User: How can a helical minibinder cover exposed hydrophobic side chains when they sit among arginines and polar loop residues? That is the problem at this site on a chalcone isomerase domain-containing protein from Pandoraea.

The target sequence, possibly a single domain: MATRPAFALWLRMACLLTAVAVAPHAQAFDVGQLASQETPAVRLVGHGSFTRLGFHLYDAELFSGADRVSANWSAHPLVLDLRYARSFTSHTLVQRSLIEMTKLQVATDAERQHWADELARILPDVSAGQHLTGVFRPGDGTRFFSDGKLIGRIAGDAFGRAFFAIWLDPRTSAPDLRAELISDAR

The starting binder: SLVDEFRRFLERKSREAAEAKAQGSPAGLEKIRAQVREGYEIMKAMAEDKELPEDIKEMKRMKDEWLARN

A model of the two together, with the target as the first chain:
Amino acid sequence: MATRPAFALWLRMACLLTAVAVAPHAQAFDVGQLASQETPAVRLVGHGSFTRLGFHLYDAELFSGADRVSANWSAHPLVLDLRYARSFTSHTLVQRSLIEMTKLQVATDAERQHWADELARILPDVSAGQHLTGVFRPGDGTRFFSDGKLIGRIAGDAFGRAFFAIWLDPRTSAPDLRAELISDAR
Amino acid sequence: SLVDEFRRFLERKSREAAEAKAQGSPAGLEKIRAQVREGYEIMKAMAEDKELPEDIKEMKRMKDEWLARN
Repeated sequence: MATRPAFALWLRMACLLTAVAVAPHAQAFDVGQLASQETPAVRLVGHGSFTRLGFHLYDAELFSGADRVSANWSAHPLVLDLRYARSFTSHTLVQRSLIEMTKLQVATDAERQHWADELARILPDVSAGQHLTGVFRPGDGTRFFSDGKLIGRIAGDAFGRAFFAIWLDPRTSAPDLRAELISDAR
Repeated sequence: SLVDEFRRFLERKSREAAEAKAQGSPAGLEKIRAQVREGYEIMKAMAEDKELPEDIKEMKRMKDEWLARN
């Protein structure tokens, strides 16, 4: 009576098990890598959280080409990364930006409305955990990224001064966040 | 729930409004009223993310009643 060879089944299963390859890992979004690629002269200056009326809205990181961020923040390259803790529509993001620039009285009403129209074309809806990153270079303008993917650009140093004033002006609506963002990382 | 969270928020603002009224501070009261409007917008955005339109309606009603009383 012929015995069935169990070894042949075992050998095929053993060959399959030895063929397991290490799969490449998906890369998480790396703000520092984006900052180095877009404007290599910047370094991390600070990080913080924005909480409003007890609600955590986003975390932020600031990179700058200056040794210290001052009232002349737009004279040097900047990278601001926001990691949202909540979902917001594009409309809400644009309206918040316009409201804050208006409160600060940066630029003219006409300039702010023009930039709000530009932001409305560029900014997406965001979900919790998603990043929006602004990269400003003097003489070049501001590039926007969603989770590291370029989504648009707004030209001009005037926009860079006005838009980043939302976080960096001493009169900001978020003074605790400003203090965290401009802390000396050294 | 979001409605319960907003109710607790409004309860805190009611105590702050009572203090501002007791101190005779119209500017203090207006600051608290502005915070209630802003708190509603934050809670509305959170409810939109969760697709809770009935919670938005209830929180709007609660905000409007609070502002009418204060």

Reply: It has to bury the greasy groups while leaving polar neighbours with water or a partner. The starting binder mainly uses helix 2, with support from helix 1, to meet two target stretches, R52 to F55 and R86 to F88. All structures and binding effects here are computed, not measured, and may be mistaken.

User: What does M43L/M46I do in helix 2?

Reply: Predicted binding is improved, and this mutant becomes the incumbent, the design that further edits build on. L43 keeps the contact with target F55, while I46 reaches target F88 as well as R86. Binder E5 gains a salt bridge to R86, E38 loses one to target R96, and D49 trades its hydrogen bond to target S87 for one to the T89 backbone. Side chains less flexible than methionine may fit more readily, though neither edit is isolated.

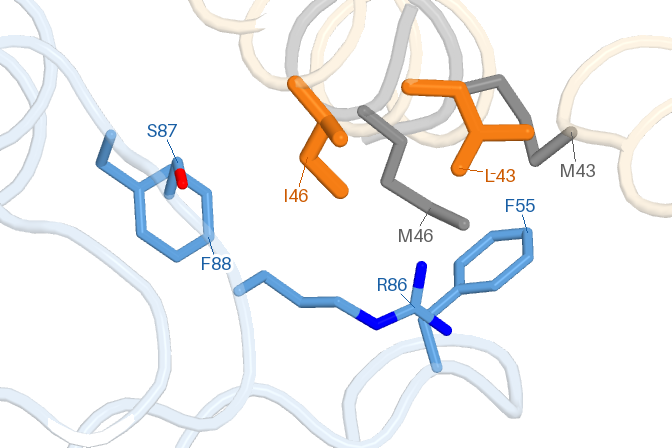
M43L/M46I, with old side chains gray, new ones orange, and target F55, R86, S87 and F88 blue. These views use one predicted model apiece and draw its polar contacts as dashes; some don't hold up in repeat predictions, and the text doesn't count them.

User: And G39F, on the same helix?

Reply: Computed binding goes down sharply. G39 only grazes target L53 and F55, and with phenylalanine the binder cannot be placed reliably. The helix probably passes too close to leave room for a ring.

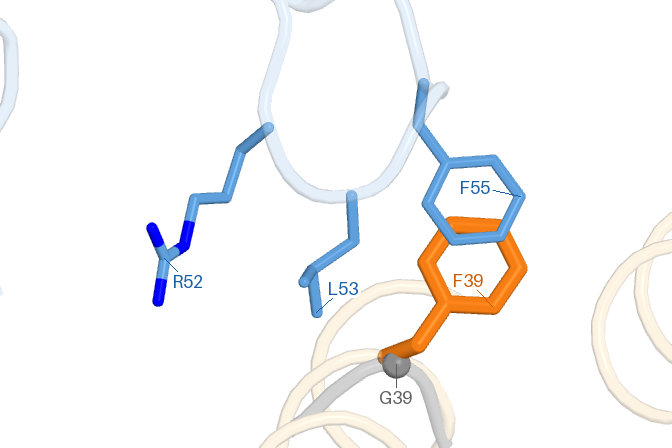
G39F overlaid on the incumbent's pose, near target R52, L53 and F55.

User: What about I42Y/I46Y/D49S, all in helix 2?

Reply: Predicted binding is about unchanged, so the incumbent stays. Y42 adds target L57 and F88 to the R52 and F55 contacts of isoleucine. However, Y46 loses F88, and S49 gives up aspartate's hydrogen bonds to the target backbone at F88 and T89. The gains and losses may cancel.

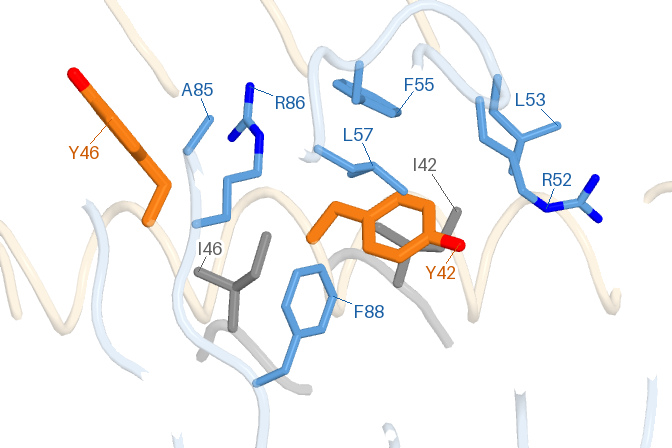
I42Y/I46Y among target residues including R52, F55, L57, R86 and F88.

User: How does F9Y fare in helix 1?

Reply: It brings a large predicted loss. F9 rests against target L53 and F55, whereas the tyrosine mutant has no dependable pose. The only addition is a hydroxyl, which may be costly to accommodate between these nonpolar side chains.

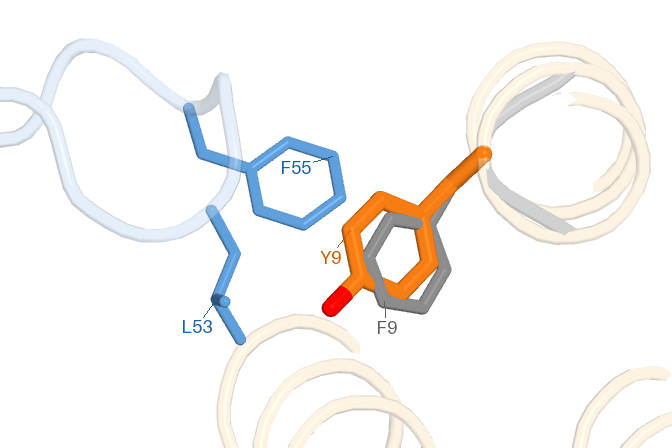
F9Y overlaid on the incumbent's pose, beside target L53 and F55.

User: What happens with R12A/E38D?

Reply: The pair is expected to hurt. In helix 1, A12 loses arginine's hydrogen bond to the backbone of target L53. In helix 2, D38 keeps the salt bridge to target R52 but lacks glutamate's packing against R52 and L53. Binder D49 also loses contacts with target F88 and T89. Either shortened side chain could be responsible.

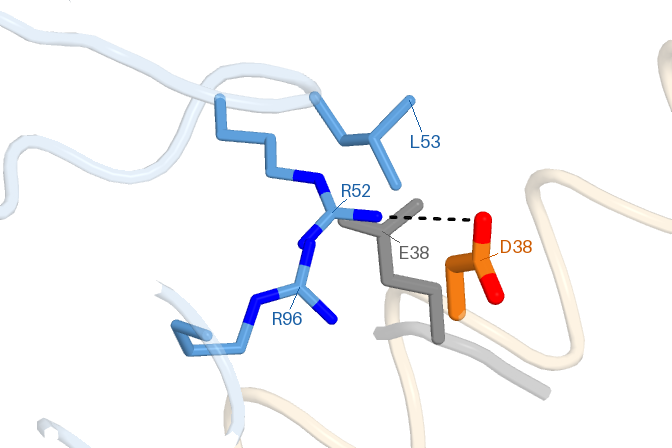
E38D with target R52, L53 and R96.

User: And E5D alone, in helix 1?

Reply: The predicted effect is negative. E5 lies against target F55 and forms a salt bridge with R86, while D5 makes no lasting target contact. The charge is the same, so glutamate's extra methylene probably supplies the necessary reach.

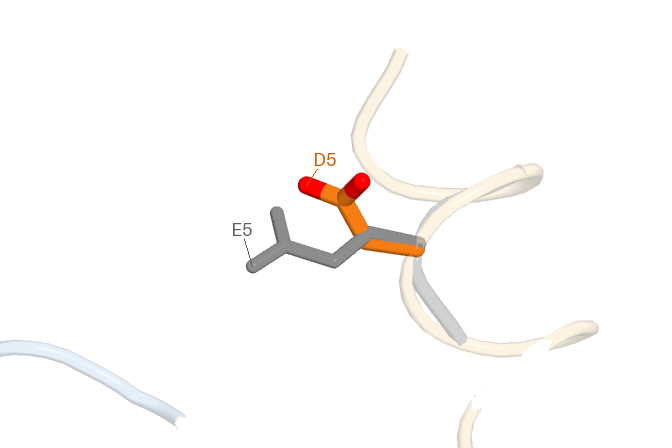
E5D with the old binder overlaid on the new pose and no target residue close enough to draw.

User: What does I46Y/E51R/E65R do?

Reply: Computed binding goes up, making this the incumbent. Y46 keeps target R86 but loses F88. Binder E38 regains its salt bridge to target R96, and D49 bonds to target S87 again while releasing F88 and T89. Binder positions 51, in a loop, and 65, in helix 3, have no steady target contact before or after. The contacts do not clearly explain the gain, and no single edit can take credit.

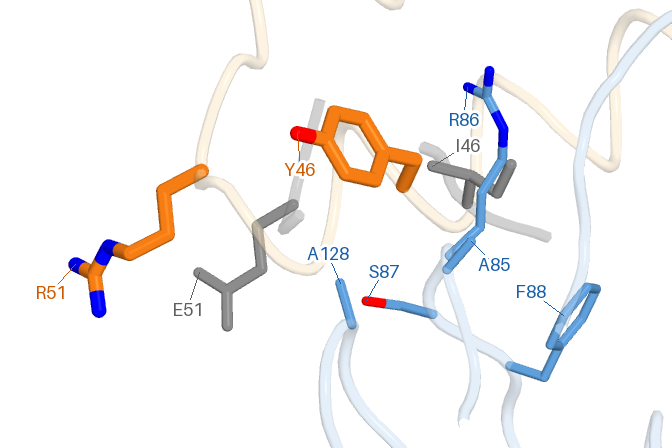
I46Y/E51R with target A85, R86, S87, F88 and A128.

User: From there, what about F9R/E38K/I42V?

Reply: Predicted binding is much the same, and the incumbent stays, but the mutant sits differently. F9, E38 and I42 engage the target's R52 to F55 stretch. In their place, R9 hydrogen-bonds to the target backbone at P170 and T172, V42 meets P170, and K38 brushes A179. Because the pose changes, this does not show that the original site tolerates these edits.

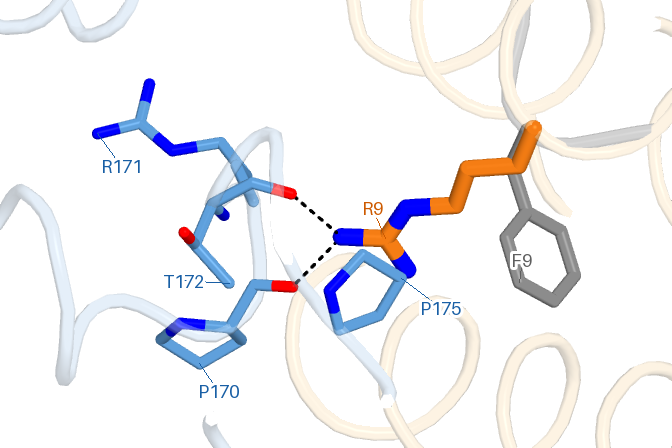
F9R with the old binder overlaid on the new pose, near target P170, R171, T172 and P175.

User: And L2I/F9Y/R12E, all in helix 1?

Reply: Predicted binding is greatly reduced, with no trustworthy placement. In the incumbent, L2 skims target R86, F9 covers L53 and F55, and R12 bonds to the L53 backbone, a donor role glutamate cannot fill. Given its earlier result alone, F9Y may be enough to explain the loss.

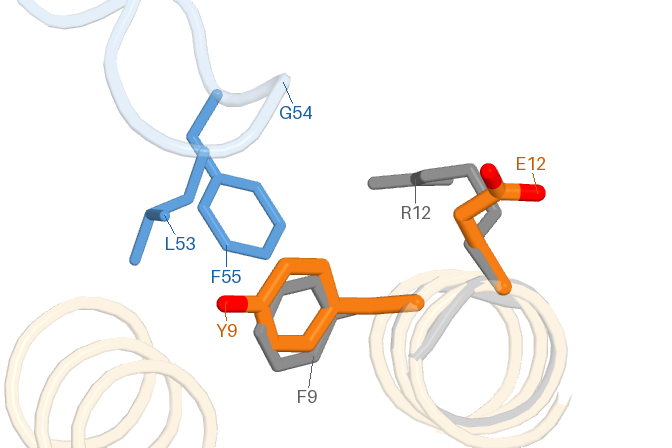
F9Y/R12E overlaid on the incumbent's pose, beside target L53, G54 and F55.

User: How about F9R/D49E?

Reply: This is expected to hurt badly, and the pose becomes uncertain. It replaces the ring against target L53 and F55 with a charge, and lengthens the acid that hydrogen-bonds to target S87 and S127. The two effects cannot be separated.

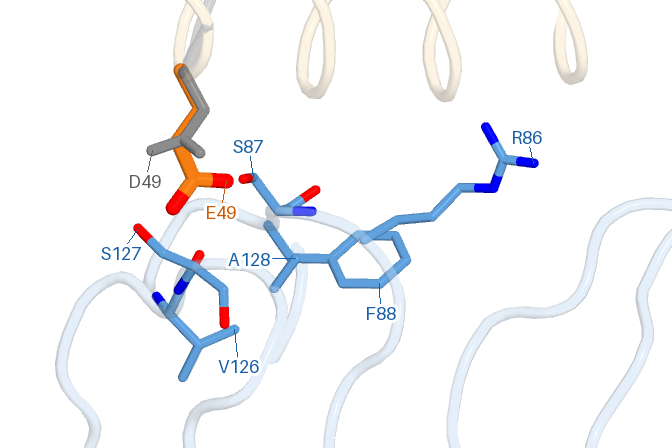
D49E overlaid on the incumbent's pose, near target R86, S87, F88 and S127.

User: What does D49G do alone?

Reply: The predicted effect is strongly negative, and no reliable complex emerges. Glycine removes the side chain that bonds to target S87 and S127, leaves nothing to pack there, and may loosen helix 2.

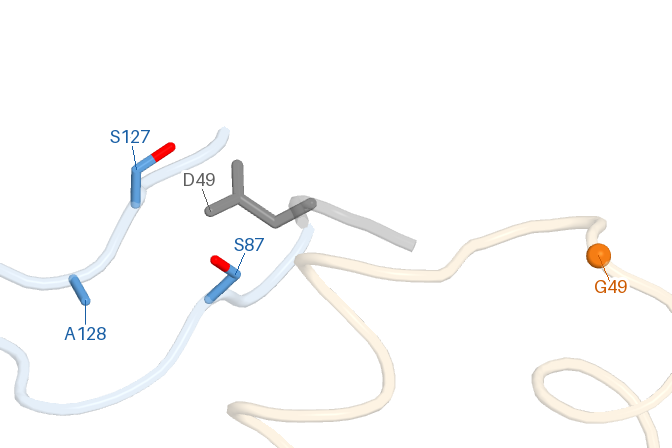
D49G overlaid on the incumbent's pose, with target S87, S127 and A128.

User: And D49A?

Reply: It gives a large predicted gain and becomes the incumbent. A49 also forfeits the serine hydrogen bonds, but nestles against target S87 and F88. Binder A45 now meets F88 too, although E38 loses its bridge to target R96. A methyl group plausibly allows a close approach without the cost of stripping water from a carboxylate, while offering the packing and helix support that glycine lacks.

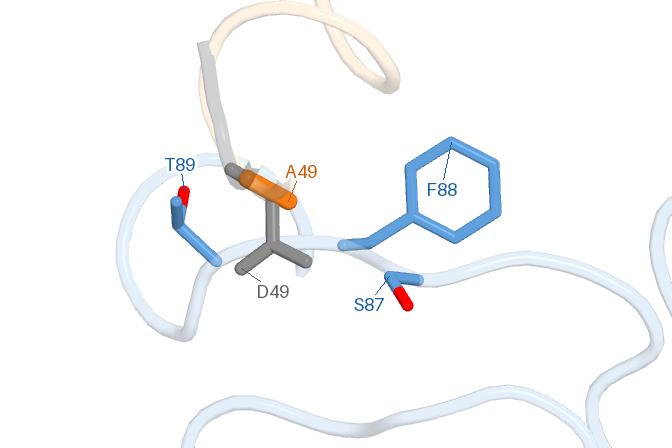
D49A with the old binder overlaid on the new pose, beside target S87, F88 and T89.

User: What comes of E5K/A45M/A49L?

Reply: Computed binding goes far down, leaving the binder's position unresolved. K5 puts a positive charge where glutamate pairs with target R86. M45 and L49 add bulk where the alanines fit against target F88. Repulsion, crowding or both could be at work.

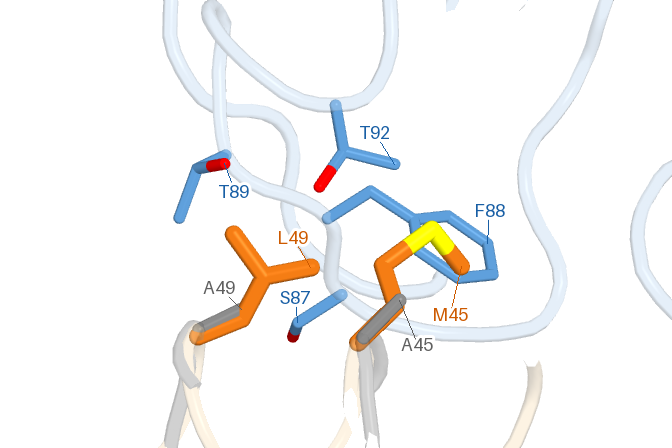
A45M/A49L overlaid on the incumbent's pose, with target S87, F88, T89 and T92.

User: What about Y46A/A49K?

Reply: Predicted binding is severely reduced. Y46 lies along target R86 and S87, whereas A46 scarcely reaches S87 and F88. K49 keeps alanine's contacts and adds target T89 and D125, so touching more residues is no guarantee of benefit. Lost packing at 46 or a partly buried charge at 49 may outweigh it.

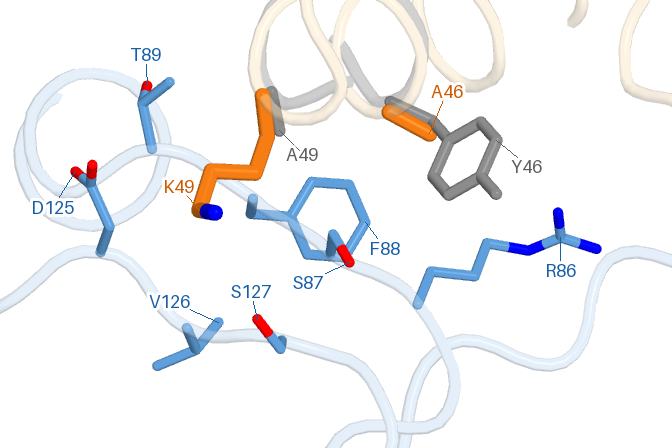
Y46A/A49K among target residues including R86, S87, F88, T89 and D125.

User: And L43K/Y46I?

Reply: The predicted effect is roughly neutral, so neither edit is kept. K43 still touches target F55, presumably through its hydrocarbon stem, but brings a like charge near target R86. I46 keeps R86 and exchanges S87 for F88, while binder A49 gains target T89. That packing may offset the repulsion.

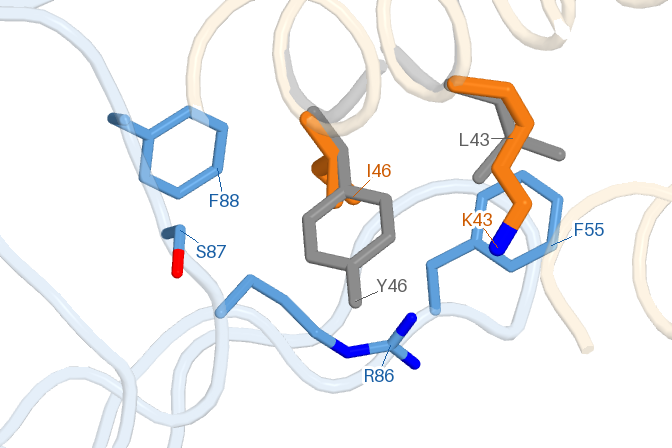
L43K/Y46I with target F55, R86, S87 and F88.

User: How does Q35M/E38Y/A45V fare, along helix 2?

Reply: A large loss is predicted, with no convincing pose. In the incumbent, Q35 touches target L53, E38 pairs with R52, and A45 meets F88. Tyrosine cannot keep the salt bridge, and branched valine may crowd F88, but the blame cannot be assigned to one edit.

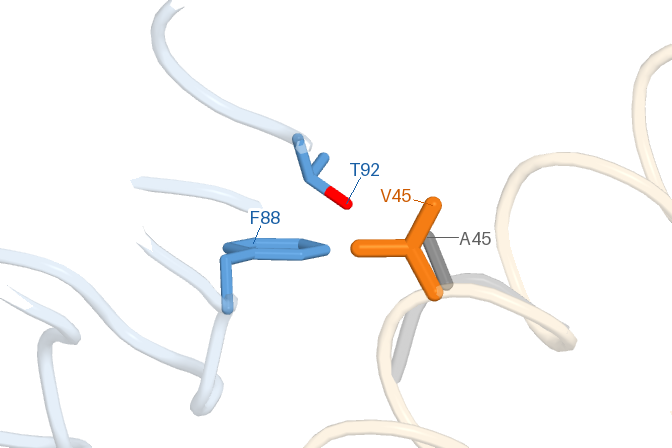
A45V overlaid on the incumbent's pose, near target F88 and T92.

User: Which design ranks highest overall?

Reply: It is the incumbent carrying M43L/M46Y/D49A/E51R/E65R relative to the start. Its predicted binding is greatly improved, and its interface is modelled with confidence.

Its sequence: SLVDEFRRFLERKSREAAEAKAQGSPAGLEKIRAQVREGYEILKAYAEAKRLPEDIKEMKRMKDRWLARN

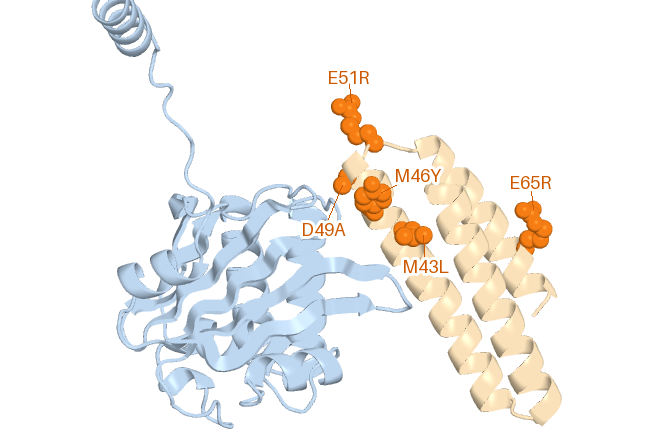
The whole final complex, with the target pale blue, the binder pale orange, and side chains that differ from the start as orange spheres.

User: So what does this target want from a binder?

Reply: The predictions favor a nonpolar cover for target L53 and F55, supplied by binder F9, I42 and L43, with Q35 alongside and glycine at 39 leaving room. On either side, they favor glutamates long enough both to pack and to pair with an arginine: E5 with target R86, and E38 with target R52.

Against the target's R86 to F88 loop, they favor a substantial side chain at binder position 46, tyrosine or isoleucine, and alanines at 45 and 49. The evidence is clearest at 49, where alanine outranks both aspartate and glycine by itself.

Single edits argue against a ring at 39, a hydroxyl on F9, a shorter acid at 5 and glycine at 49. Less certainly, because those edits come in groups, the predictions also disfavor adding bulk at 45 or 49, shrinking 46 to alanine, and giving up R12 or E38.